Engineer: The site on this Streptomyces serine/threonine protein kinase mixes aromatic rings with polar and charged groups. How does a nanobody cover the oily parts while replacing the hydrogen bonds that the polar parts make with water?

Target: MGPDPVAVWRDDVEPGLKEESGDYRRIGDIRATTYQGREAADMEWLADVNGTRLRTFGRGFLIGEGRSFSLRWATPAQDWNDAANQEALDTFLSTFRQASD

Starting nanobody: DVQLVESGGGLVQPGGSLRLSCAASGFTFSDYAMGWFRQAPGKEREFIGAIGGPLIALYYADSEQGRFTISRDNSKNTLYLQMNSLRPEDTAVYYCAKDSEKGPGFDFLDDFDYWGQGTLVTVSS

Predicted complex (target, then binder):
């Protein structure tokens, strides 16, 4: 069985976030999804980073041969719901391209 | 003149941690995405990850497996790489790089136009 993107977030990434970030809190569940035809999973969280409370959306996705990448979008939590921020996040996710191999 | 100067490298034991810094000057730092790369002896340069300009967009290769964290402090024009649980395989020269385009995020991983001189990290007992 290849890597499970949900398990990567839960078992490989989240423990590090809890150790390195202040007042870490996950928002909701880690959610399986599909990204550009690839198995993916999303996680959102709040954490204090360098004196700023950030809300982060993360998408991890498989790129084949047991490898994965993650994209993360962090904004000061008070600005998360601003229309400009949500539009920029949507643009980031829709226009990201993996470097050619 | 764009300048990127990496620091914080050195000799560290396996399992140890290091925090690398990249001091930037000569451009409006907060407008540009920044990236970290490394090059081990005899190998091609390897992408580690990147962090966006005005809004914090992060992109990581899975080779770090949650051990590395990229951050920036726009008030100090400084990019950071926190490396934990270091292994001998992490021995390399580490470079920071500046994206060629302004924006809240980035479109391409390979579109970096300026590079630092690098800082050596050696992981050995």
């Amino acid at each position: 069985m290849g890597p499970d993107p949900v398990a990567v977030w839960r078992d490989d990434v989240e423990p590090g976030l809890k150790e390195e970030s202040g007042d870490y809190r996950r928002i909701g569940d880690i959610r399986a999804t599909t990204y550009q035809g690839r198995e993916a999973a999303d996680m959102e969280w709040l954490a204090d980073v360098n004196g700023t409370r950030l809300r982060t959306f993360g998408r991890g996705f498989l790129i084949g041969e047991g490898r994965s990448f993650s994209l993360r979008w962090a904004t000061p939590a008070q600005d998360w719901n601003d229309a400009a921020n949500q539009e920029a996040l949507d643009t980031f996710l829709s226009t990201f391209r993996q470097a050619s191999d | 003149d764009v300048q990127l100067v990496e620091s914080g490298g050195g000799l560290v034991q396996p399992g140890g941690s290091l925090r690398l810094s990249c001091a930037a000057s000569g451009f409006t730092f907060s407008d540009y995405a920044m990236g970290w790369f490394r090059q081990a002896p005899g190998k091609e340069r390897e992408f580690i990850g990147a962090i966006g300009g005005p809004l914090i967009a992060l992109y990581y290769a899975d080779s770090e497996q949650g051990r590395f964290t990229i951050s920036r402090d726009n008030s100090k024009n400084t990019l950071y790489l926190q490396m934990n649980s270091l292994r001998p395989e992490d021995t390399a020269v580490y470079y920071c790089a500046k994206d060629s385009e302004k924006g809240p995020g980035f479109d391409f991983l390979d579109d970096f136009d300026y590079w630092g001189q690098g800082t050596l990290v050696t992981v050995s007992s």

Analyst: Every structure and binding outcome here is a prediction from a modelled interface, not a measurement. Numbering runs sequentially along each chain, without an antibody scheme. The starting design has no reliable bound pose.

Engineer: What's the binding outcome of A57D in the binder's CDR2, with D107N and L109W in CDR3?

Analyst: A predicted reduction. The edits add a negative charge to CDR2, remove one from CDR3 and introduce a bulky ring. Neither design docks reliably, so contacts can't explain the loss.

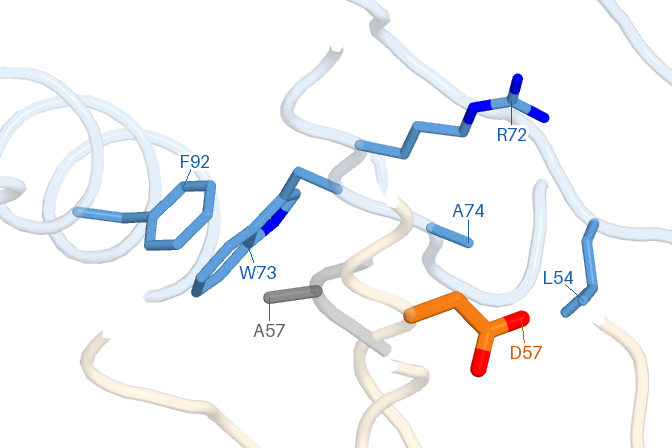
A57D near target W73 and F92, with the old side chain gray, the new one orange and target residues blue. Throughout, dashed lines are the polar contacts of just the one model drawn; only those that persist from model to model count as bonds in the text.

Engineer: From the start again, should I expect D110N to leave binding intact, or change it?

Analyst: Expect it to stay about the same. Neutralizing this CDR3 acid leaves the pose unresolved, and the start remains the best design so far.

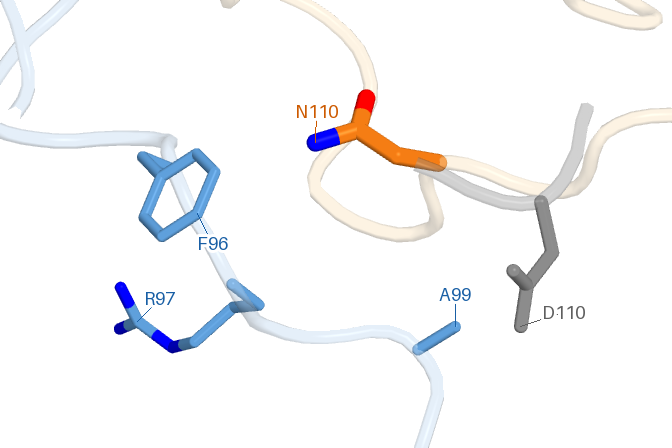
D110N near target F96, R97 and A99.

Engineer: Is binding enhanced by L55I, I56D and D107S?

Analyst: No, it's predicted to be diminished. Among other changes, a hydrophobic CDR2 residue becomes an acid, but without a dependable pose the cause stays open.

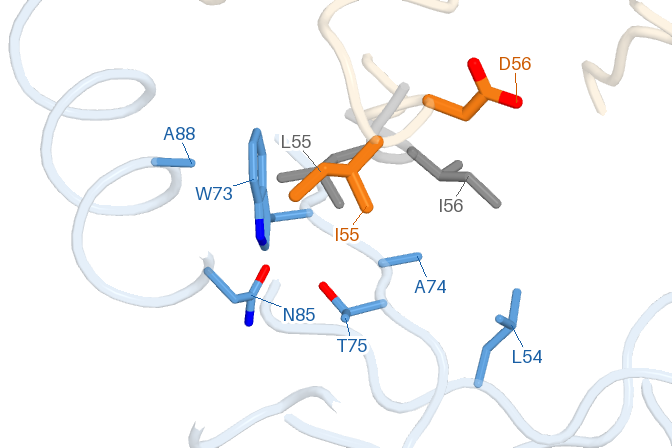
L55I and I56D near target W73, A74 and T75.

Engineer: If the binder carried L58Q, F106V and F108N, would binding get stronger?

Analyst: Yes, predicted binding strengthens, and a defined pose appears. Binder Q58 forms a backbone-to-backbone hydrogen bond with target R72, while binder V106 and N108 only graze target F96 and A99, respectively. That bond doesn't require glutamine's side chain, and no edit can take sole credit. All three carry forward.

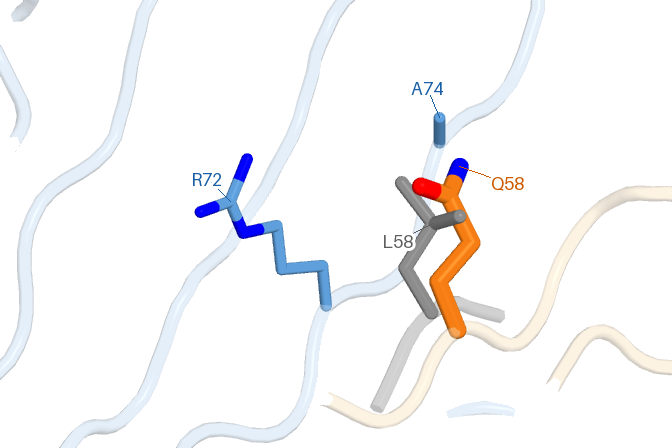
L58Q near target R72 and A74.

Engineer: On that new background, what comes of A57W, Q58N and Y59F?

Analyst: A reduction in predicted binding. Beforehand, binder A57 nestles against target W73 and F92, and binder Y59 against target F69, L71, F92 and F96. This candidate has no dependable pose. Tryptophan may overfill alanine's space, though the shorter amide or missing hydroxyl could also matter.

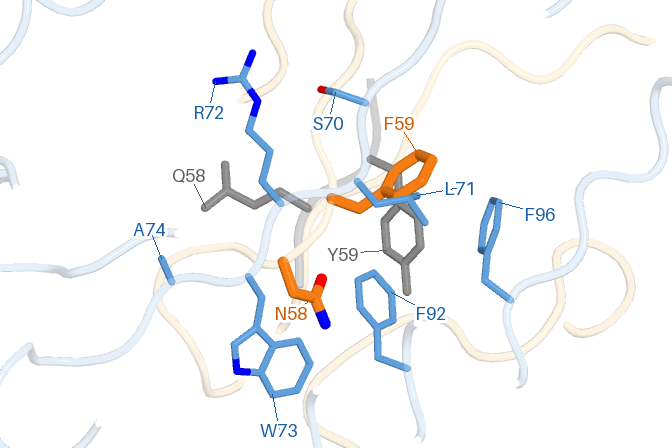
Y59F and Q58N near target L71, R72, F92 and F96.

Engineer: Should I expect Q58L with D99F to change binding?

Analyst: Yes, for the worse, in the prediction. Binder Q58 bonds to target R72 before the edits, whereas binder D99 has no stable contact. Making both hydrophobic leaves the pose uncertain, and either could be responsible.

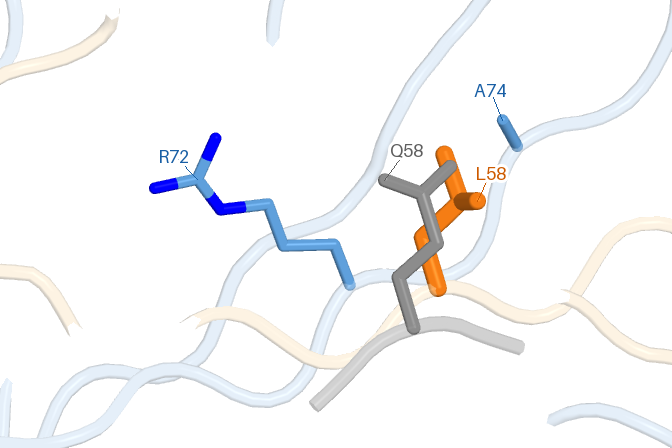
Q58L near target R72 and A74.

Engineer: Do I56W, Q58K and D107Q enhance binding?

Analyst: No, modelled binding is greatly diminished. In the best design so far, binder I56 lies against target W73 and pairs its backbone with target A74. The candidate loses any clear pose. Tryptophan might crowd that pairing, and lysine might repel the positive target R72.

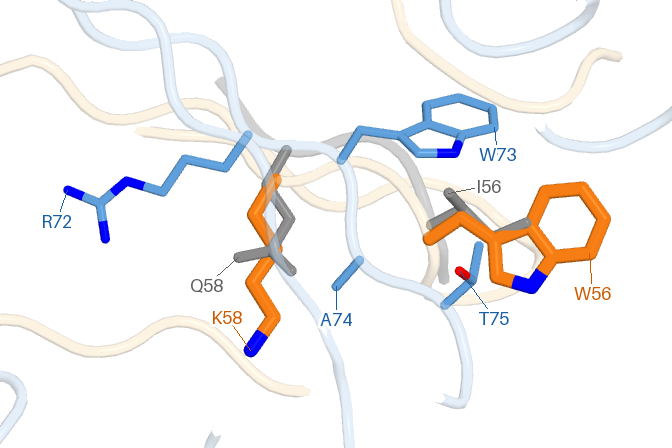
I56W and Q58K near target R72, W73 and A74.

Engineer: Would binding get stronger with L55I and Q58L?

Analyst: No, it's predicted to weaken sharply. Binder L55 only brushes target A74, yet with both edits the pose, including the bond to target R72, becomes unreliable. Isoleucine branches close to the backbone and may constrain the loop, but its effect isn't separable from Q58L.

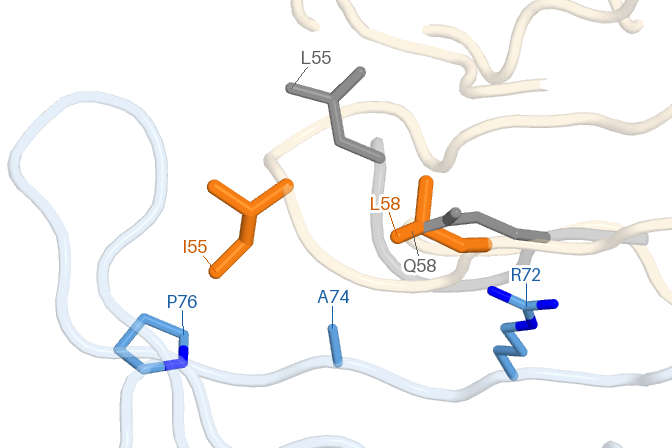
Q58L and L55I near target R72, A74 and P76.

Engineer: What's the outcome of Q58L with D110S?

Analyst: A large predicted reduction. Binder D110 only skims target A99 beforehand, and again no clear pose survives. Q58L recurs in these losses, which casts suspicion on it without isolating it.

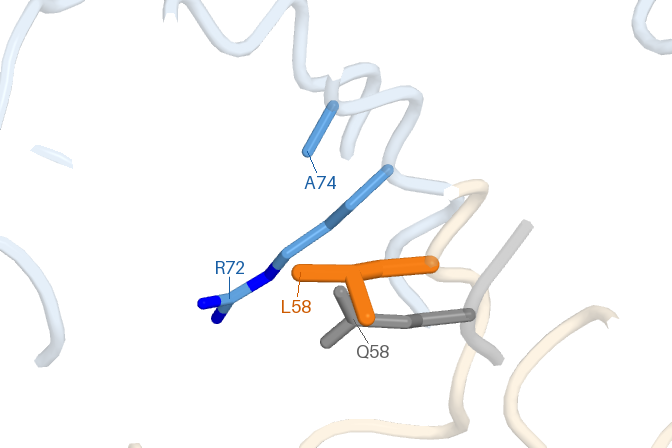
Q58L beside target R72 and A74.

Engineer: Should L55K, D107L and D110S leave binding intact, or change it?

Analyst: Expect a change for the worse. Binder positions 55 and 110 lose their light contacts with target A74 and A99. Binder 107 shifts from grazing target T95 and R97 to grazing F96 and R97. Leucine apparently gains little packing, and removing the acids may cost some attraction to that arginine.

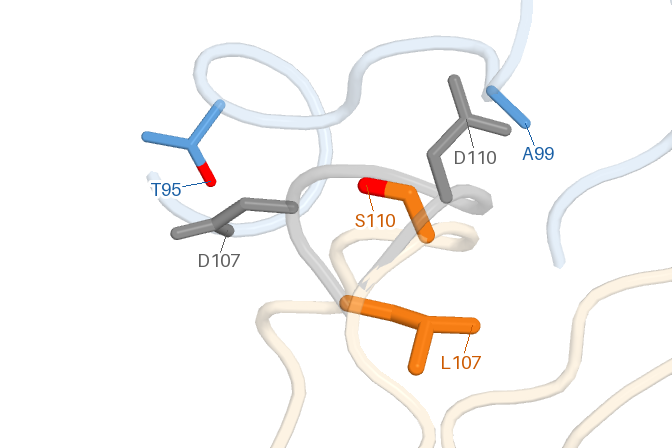
D107L and D110S near target T95 and A99.

Engineer: Is binding enhanced by A57Y, Q58L and P104F?

Analyst: No, computed binding falls steeply, and the pose becomes uncertain. Tyrosine may be too large where binder A57 meets target W73 and F92. But Q58L is present too, and replacing binder P104 could reshape CDR3 even though that proline has no lasting target contact.

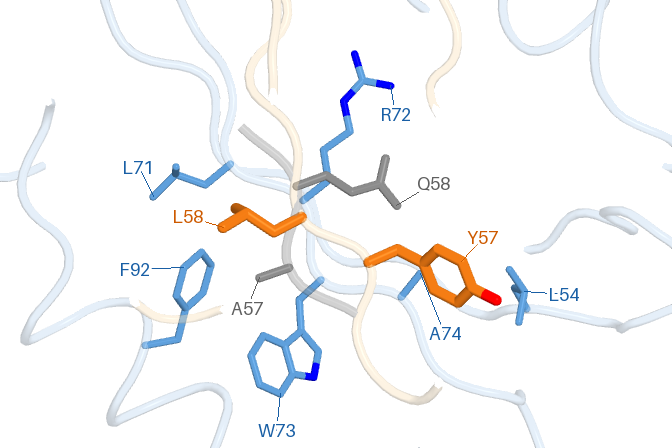
Q58L and A57Y near target R72, W73 and F92.

Engineer: If the binder carried G52S and I56V, would it bind more strongly?

Analyst: Yes, according to the prediction. Binder 52 makes no consistent contact either way. Binder V56 keeps the backbone bond to target A74 but lacks isoleucine's packing against target W73, so the contacts don't explain the gain. Both edits join the best design so far.

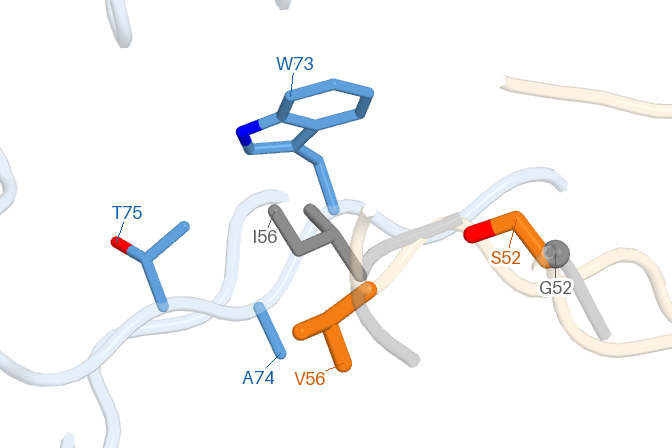
I56V and G52S near target W73, A74 and T75.

Engineer: What do A57I and V106M then do to binding?

Analyst: They bring a large predicted reduction. Where binder A57 rests against target W73 and F92, isoleucine merely grazes R72 and W73. Binder Y59 also loses its packing against target F69. Binder 106 has no steady contact before or after, so the likelier explanation is that bulk at 57 pushes CDR2 out of place.

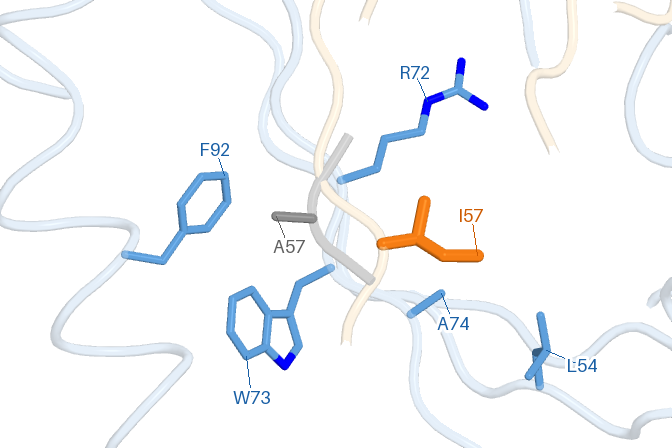
A57I near target R72, W73 and F92.

Engineer: Should I expect L55G alone to leave binding intact, or change it?

Analyst: Expect a large change for the better. Binder L55 has no persistent contact by this stage, and glycine just brushes target A74. Next door, though, binder V56 now packs against target W73 and T75. Glycine's small size and backbone freedom may let the loop settle closer. The edit carries forward.

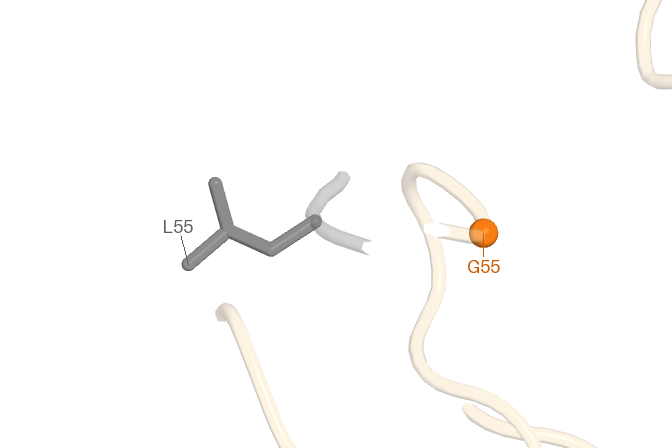
L55G, with the old binder laid onto the new pose.

Engineer: Is binding enhanced by G55M, V56I and Q58L?

Analyst: No, it's predicted to be greatly diminished. Binder M55 still brushes target A74, and binder I56 keeps its contacts with target W73 and A74 but loses T75. Binder L58 retains glutamine's backbone bond and packing with target R72. Such modest contact changes explain little, though losing glycine's freedom may contribute.

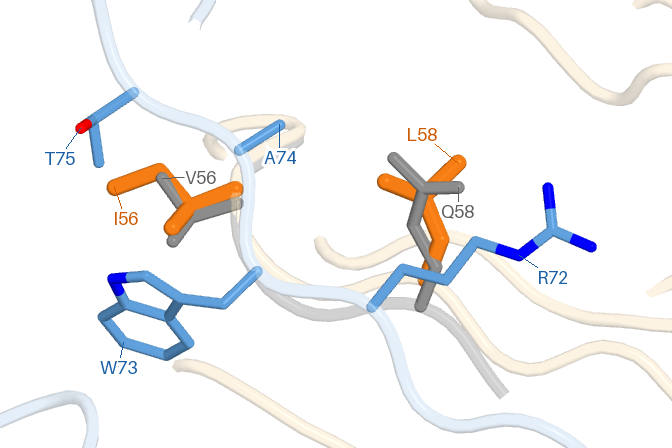
Q58L and V56I near target R72, W73, A74 and T75.

Engineer: Would binding get stronger with A57P?

Analyst: No, modelled binding weakens greatly. Proline still sits against target W73 and F92, but binder V56 loses its packing against target T75, as does binder Q58 against target R72. Proline's ring restricts the backbone, which plausibly misaligns both neighbors.

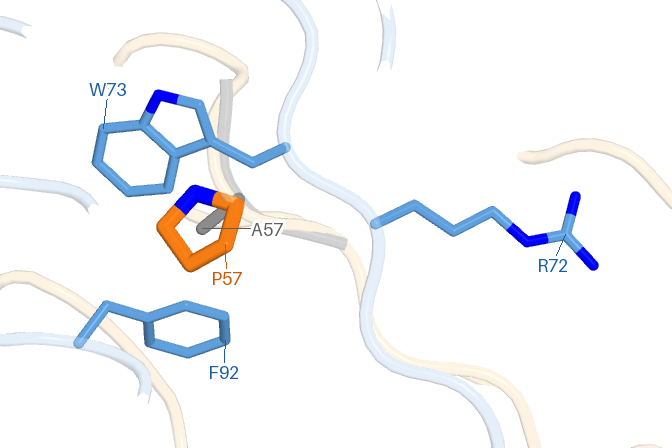
A57P near target R72, W73 and F92.

Engineer: Which design is best overall?

Analyst: The one carrying G52S, L55G, I56V, L58Q, F106V and F108N. It's predicted to bind far better than the start, with a confidently modelled interface.

Final sequence: DVQLVESGGGLVQPGGSLRLSCAASGFTFSDYAMGWFRQAPGKEREFIGAISGPGVAQYYADSEQGRFTISRDNSKNTLYLQMNSLRPEDTAVYYCAKDSEKGPGVDNLDDFDYWGQGTLVTVSS

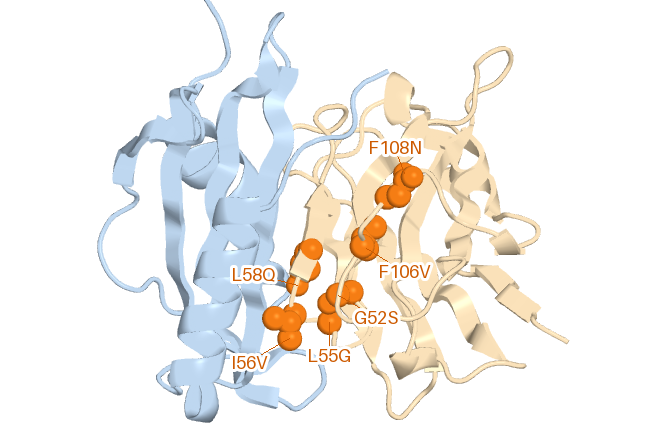
The final complex, with the target pale blue, the binder pale orange and side chains that differ from the start as orange spheres.

Engineer: So what does this target want from a binder?

Analyst: The predictions favor CDR2 and the adjoining framework lying along a target strand, backbone to backbone. Binder V56, Q58, Y60 and D62 pair with target A74, R72, S70 and S68, respectively, and D62 adds further hydrogen bonds to that serine. Between them, binder A57 fits against target W73 and F92, while binder Y59 covers target F69, L71, F92 and F96. Binder L109 also meets target F69, and binder Q82 meets target E20.

For side chains, they favor glycine at 55 and small alanine at 57, the choices supported by single edits. Compact valine at 56, polar glutamine at 58 and aromatic tyrosine at 59 belong to the best pattern, though none is tested alone. They argue against proline at 57 and, less directly, against bulk at 55 to 57 or replacing Q58. Extra hydrophobic surface appears to matter less than letting this stretch lie close against the target.